The binder covered a largely helical surface of a Blautia response regulator, where leucines and a phenylalanine lay among loops and scattered charged side chains. The binder was an 84-residue minibinder that met this surface mainly through helices 1, 2 and 4.

Target sequence: MERRILKIQMLGCFSLEYDGKELVLDRNKVSKTTQLFQLILLHSQDGGISKVALIEALYGRSDVENKNGSLNNTIFRLRKQLAAAGLPESSYIRINGGMCTWDPDIKVAVDVCEFKQTKSLPRLQPLLH

Starting binder: MLEKAKEVMKQDLSAEEYGQAFAILFNKLREAEGKPEEEKDIIKAILYTLKAMEKKFGKNDFYYIVHSKAVEFGIKKFLKEVAQ

A model of the two together, with the target as the first chain:
């Protein structure tokens, strides 16, 4: 039996597809859980991203006093969102020595280099020719 | 391609439009595989586009951070595949 793949579009728009269905983790595309998910997916091709780097990216502009606790809560919420979206049971995010990676038990295809046109873009026409 | 990117980036583009521009440019890069002069020109266009996005949104903007990392990944993957 072929394993199902979580397909992720990040350029142009953010979208998720699993088992032939579009998934919505959070209606707020700039939520901390969505941002965390995107960063982990992007960095998992290069061995992951540290909690220190995640804190800087997600909370470096904020006055949150307990940034490590905020990150841990965000990781917890992201895991709940992923499970609720209908993905197989998994840890989703592996944390080893402060490095966060996407759990390989769920195969992903991050569509960084595929163009998915969501609308007509006349202002970009010179690039097409 | 660099000159076309310079013209397009004179416009005040949204974060979504920048994402679509990168998607177009990376598709063009894949089409140019095996043509070093074109590859180099398109990579310059990608980097110029990223710099323009940085100027508009700032380097601490989340959309910029995500696209900057995606661009880094895309270029590294392309260069690894063509082997130098």

No measured affinities support what follows; every structure and outcome was a prediction. Each round made substitutions in the incumbent, the best design up to that point, and was judged against it.

## Round 1: K76->R

K76, on binder helix 4, had no lasting contact with the target. The K76->R mutant was predicted to bind about as avidly as the incumbent and was not kept. The arginine formed a salt bridge with target D46, but exposed ion pairs often gain little over their interactions with water, which may have applied here.

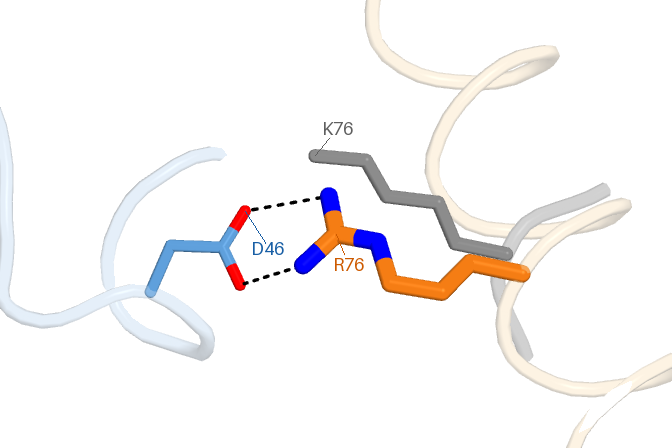
K76->R with target D46, showing the old side chain in gray, the new one in orange and the target in blue. The close-ups each come from a single predicted structure, whose polar contacts are dashed; the discussion ignores those that don't recur across predictions.

## Round 2: A21->L

A21, on binder helix 2, rested against target L124. Relative to the incumbent, A21->L seemed in the model to leave complex formation unaffected, and alanine stayed. Leucine reached target L127 as well, and binder Q20 gained a hydrogen bond to the target's G12 backbone. Binder K4 came off target P126, however, so gains and losses may have cancelled.

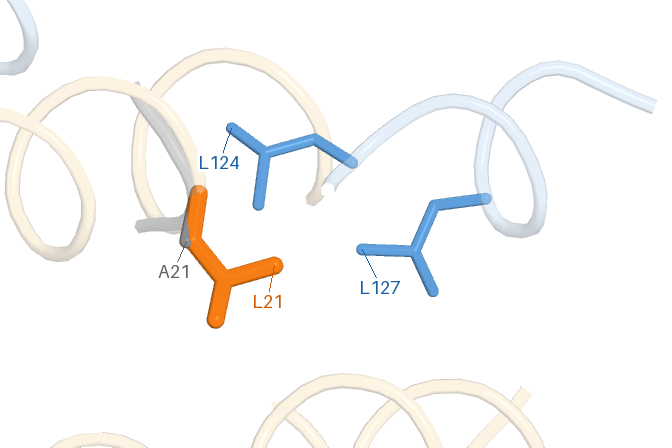
A21->L beside target L124 and L127.

## Round 3: K4->Y

K4, on binder helix 1, lay against target P126 and hydrogen-bonded to the H129 backbone. K4->Y was expected to leave the complex about as stable, so it was set aside. Tyrosine packed against both residues without that bond, while binder K28 and Q20 gained bonds to the target backbone at H129 and G12. This edge apparently accepted either arrangement.

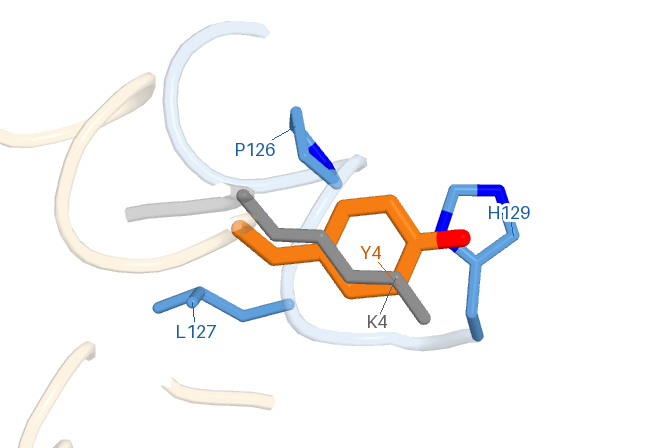
K4->Y near target P126, L127 and H129.

## Round 4: F73->V

F73, on binder helix 4, touched target Q45 and V112. In computed standing, F73->V roughly matched the incumbent, which remained in place. Valine kept only the Q45 contact, while binder A70 picked up target L42. The large ring was probably dispensable, or the neighboring contact made up for it.

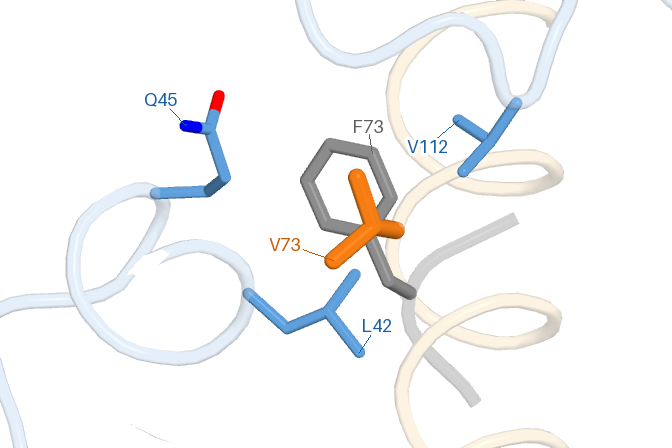
F73->V with target L42, Q45 and V112.

## Round 5: L13->H

L13, in the loop between binder helices 1 and 2, only grazed target R123 and L124. Predicted binding strength for L13->H seemed level with the incumbent's, and leucine was retained. Histidine settled against R123, but binder Q11 lost its hydrogen bond to that residue's backbone and binder K4 left target P126. The result looked like an even trade.

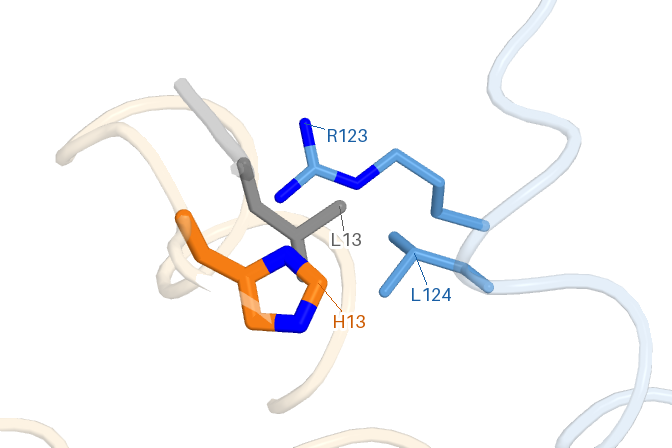
L13->H beside target R123 and L124.

## Round 6: V8->L + L13->V

V8, on binder helix 1, sat against target P126 and L127, while binder L13 brushed R123 and L124. With V8->L + L13->V, the binder was predicted to hold the target less firmly, and the pair was dropped. No reliable bound arrangement emerged. A longer side chain at 8 might have crowded the target, or a shorter, branched one at 13 might have disturbed the loop. Neither was tested alone.

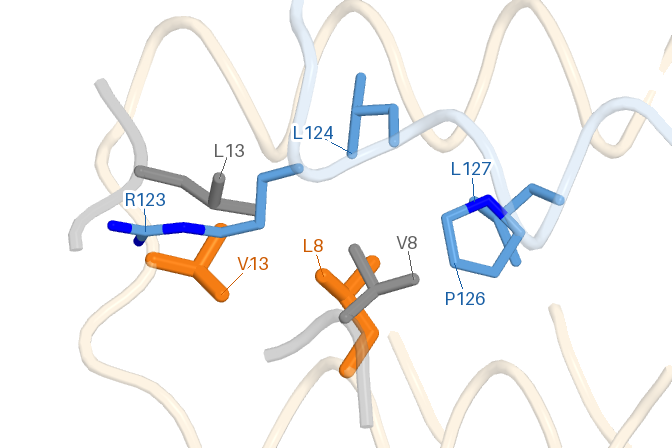
V8->L + L13->V with target R123, L124, P126 and L127.

## Round 7: Y63->F

Y63, on binder helix 4, leaned on target V30. The Y63->F mutant was expected to bind much as the incumbent did and went no further. Phenylalanine only skimmed V30, and binder N27 gained a hydrogen bond to the target's F115 backbone. The tyrosine hydroxyl appeared to contribute little.

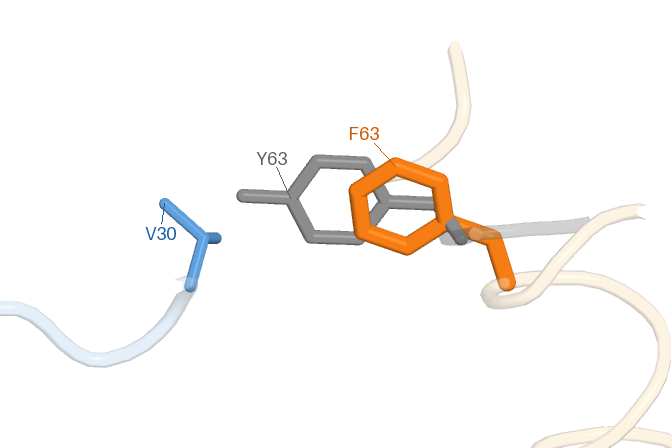
Y63->F next to target V30.

## Round 8: G19->S + Q20->S

On binder helix 2, G19 lightly touched target L11 and G12, and Q20 lay against target L121. Relative to the incumbent, G19->S + Q20->S had little predicted effect on complex formation and was not adopted. S19 hydrogen-bonded to the G12 backbone, while S20 made only glancing contacts. Binder A23 and F26 gained packing against target L11 and C113, respectively. These additions may have offset the looser contact with L121.

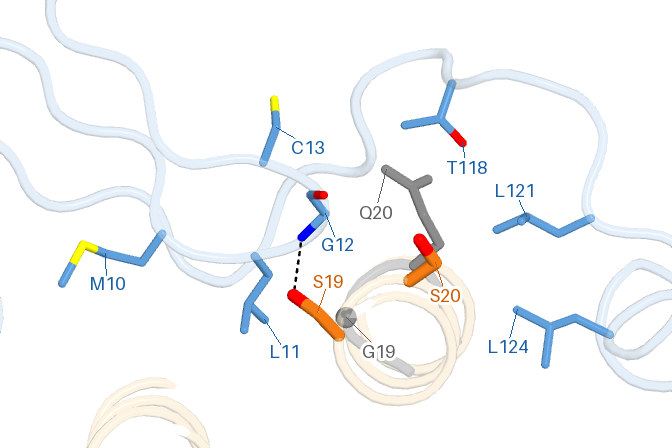
G19->S + Q20->S among target M10, L11, G12, C13, T118, L121 and L124.

## Round 9: F62->L

F62, on binder helix 4, packed against Q35, Q38 and L39 on one target helix. F62->L was expected to weaken the complex, so phenylalanine stayed. The variant could not be placed on the target with confidence. Because leucine is also hydrophobic, the loss suggested that this site needed the breadth or flat shape of the ring.

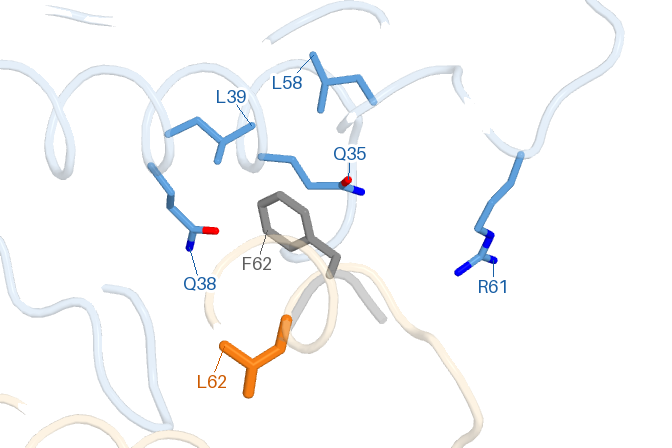
F62->L with target Q35, Q38, L39, L58 and R61.

## Round 10: E17->T + L25->V

On binder helix 2, E17 lay along target R123 and formed a salt bridge with it, while L25 made slight contact with target L127. E17->T + L25->V underperformed the incumbent in the predictions and was discarded. Its bound position was uncertain. Threonine could not supply the charge that paired with R123, and both new residues are beta-branched, which suits helices poorly. The cost could not be assigned to either alone.

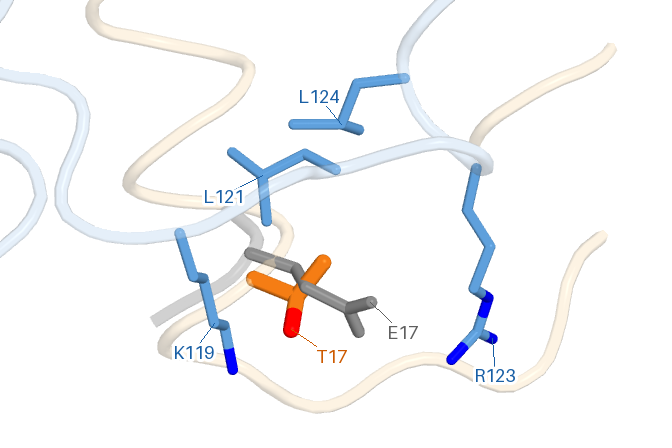
E17->T, with the variant overlaid on the incumbent's pose, near target K119, L121, R123 and L124.

## Round 11: G19->N + D61->S

Binder G19 grazed target L11 and G12, and D61, in the loop before binder helix 4, had no persistent target contact. Predicted binding strength for G19->N + D61->S was higher, and this variant became the incumbent.

N19 only brushed target L11, G12 and F115, and S61 still made no steady contact. Packing appeared elsewhere, with binder E17 on target L121, V66 on L11 and H67 on F115. Replacing glycine may have steadied helix 2, or removing a charge may have helped near helix 4. The contacts at the substituted positions did not explain the gain.

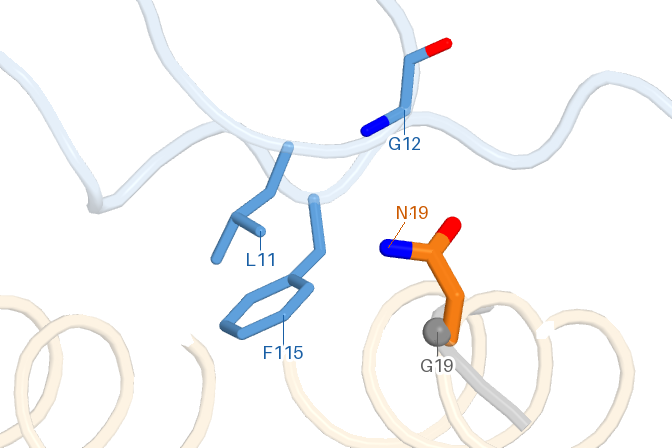
G19->N beside target L11, G12 and F115.

## Round 12: E17->P

In the new incumbent, binder E17 touched target L121 and kept its salt bridge to R123. With E17->P, the binder was predicted to hold the target far less firmly, and the substitution was rejected. No dependable pose was found. Like threonine in round 10, proline removed the charge facing R123, making that loss a plausible shared cause. Its rigid ring and missing backbone NH may also have distorted helix 2.

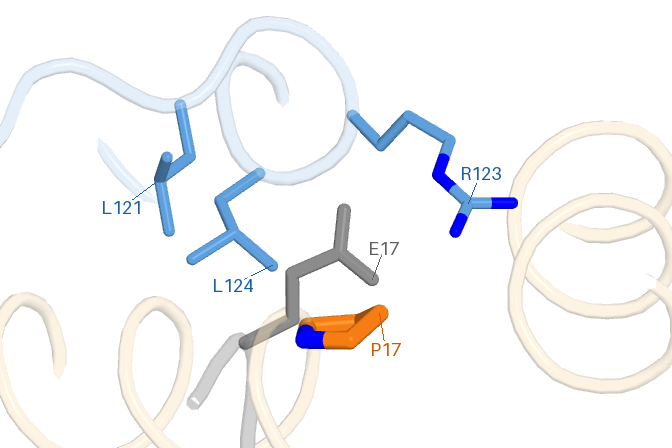
E17->P superimposed on the incumbent's pose, with target L121, R123 and L124.

## Round 13: F22->L + Y63->D

F22, on binder helix 2, contacted target F115, while binder Y63 no longer had a steady partner. The F22->L + Y63->D mutant was expected to bind about as avidly as the incumbent and was not carried forward. L22 packed against target L11, and D63 stayed unengaged. Binder N19 gained packing on L11 and hydrogen bonds to the target backbone at M10 and G12. Binder K4, E16 and E17 lost packing on target H129, K119 and L121, respectively, so contacts seemed merely to have shifted.

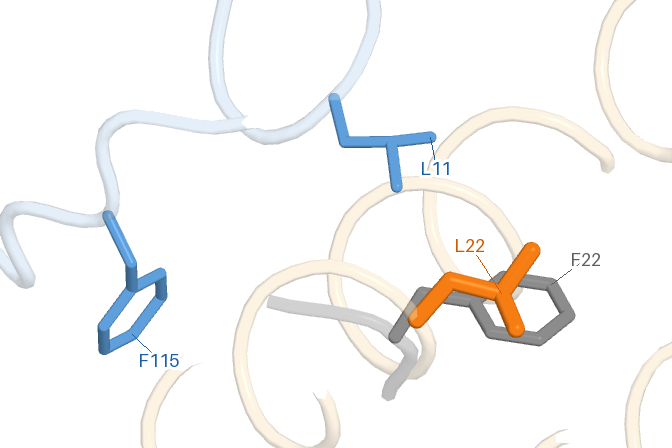
F22->L with target L11 and F115.

## Round 14: Q20->L

By now, binder Q20 hydrogen-bonded to the target backbone at K116, T118 and K119 and to the T118 side chain, and packed against Q117 and L121. Relative to the incumbent, Q20->L was predicted to favor complex formation, and it was carried forward.

Leucine gave up those bonds and only lightly touched target G12, L121 and L124. Binder Q11 and E17 added contacts with target R123, and N19 with L11, although the three packing contacts lost in round 13 were lost here too. Leucine may have suited the nearby target leucines while avoiding the cost of stripping water from a polar group, a nonpolar benefit that serine in round 8 could not offer. Its own sparse contacts left this explanation tentative.

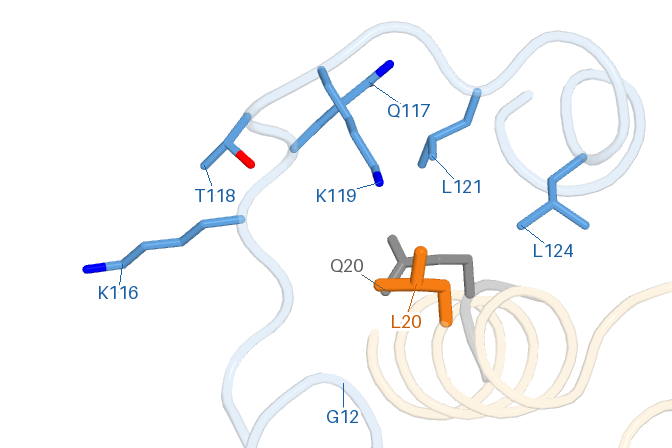
Q20->L among target G12, K116, Q117, T118, K119, L121 and L124.

## Round 15: I65->M

I65, on binder helix 4, rested against target L39. I65->M was expected to strengthen the complex greatly, and the variant took over as incumbent. Methionine packed against target H43 and I49 instead. Its longer, flexible, unbranched side chain probably reached a recess that isoleucine could not fill. As a lone substitution, it could be credited with the gain.

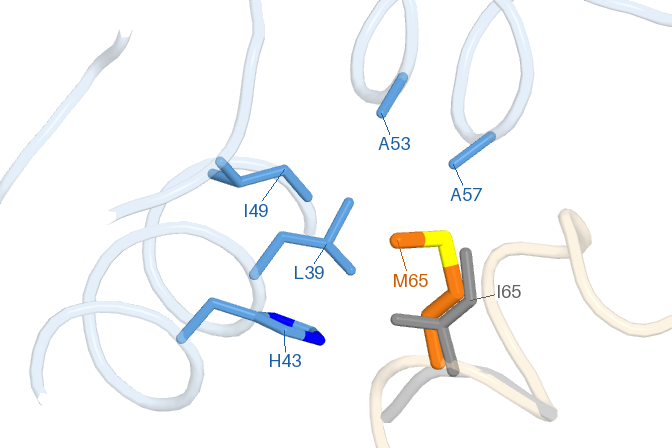
I65->M with target L39, H43, I49, A53 and A57.

## Round 16: R30->Y + F62->H

R30, on binder helix 2, hydrogen-bonded to the target's C113 backbone, and binder F62 packed against target Q35, L39 and A57. In computed standing, R30->Y + F62->H fell far below the incumbent and was abandoned.

Y30 lost the hydrogen bond and only grazed target V112. H62 kept the ring's packing partners and added a hydrogen bond to target Q38. Binder V66 also reached Q38, while H67 left target L11. A smaller, more polar ring may have fitted poorly at 62, consistent with the preference for phenylalanine in round 9, but losing R30 could have mattered as much.

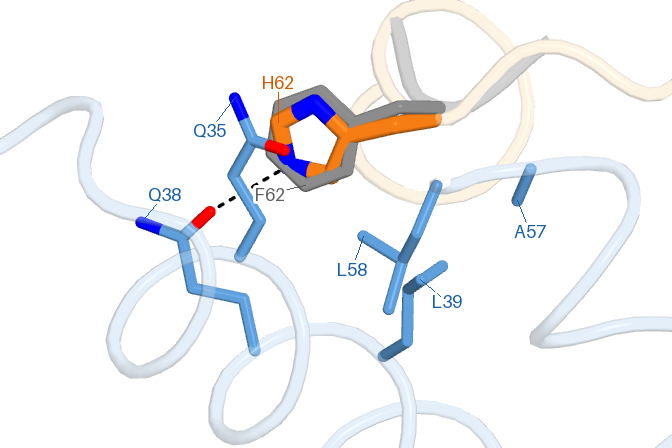
F62->H with target Q35, Q38, L39, A57 and L58.

## The resulting design

The best design carried G19->N + Q20->L + D61->S + I65->M. It was predicted to bind far better than the starting binder, with a confidently modelled interface.

Final binder: MLEKAKEVMKQDLSAEEYNLAFAILFNKLREAEGKPEEEKDIIKAILYTLKAMEKKFGKNSFYYMVHSKAVEFGIKKFLKEVAQ

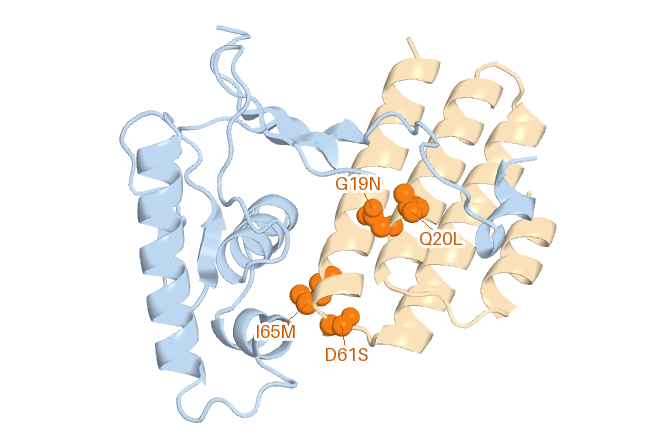
The whole final complex, with the target in pale blue, the binder in pale orange and side chains that differ from the start as orange spheres.

## What the target favors

The predictions favored nonpolar side chains of the right shape on helix 4: methionine at binder position 65, reaching target H43 and I49, and phenylalanine at 62, covering Q35, L39 and A57. On helix 2, they favored leucine over glutamine at 20 and keeping glutamate at 17 opposite target R123. N19 and S61 were supported only as a pair.

Binder V8, A21, I24 and L25 covered the target's L124 to L128 stretch, while F22, F26, H67 and A70 gathered around target L11. Most of these were never varied alone, so the case for preserving them was structural. Binder positions 4, 13, 21, 63, 73 and 76 each tolerated a single substitution without a clear benefit.

The predictions argued against proline at 17 and leucine at 62, and against the pairs V8->L + L13->V, E17->T + L25->V and R30->Y + F62->H. An extra salt bridge or hydrogen bond was a poor guide to improvement, and the clearest predicted gain came from a hydrophobic side chain that reached new target surface.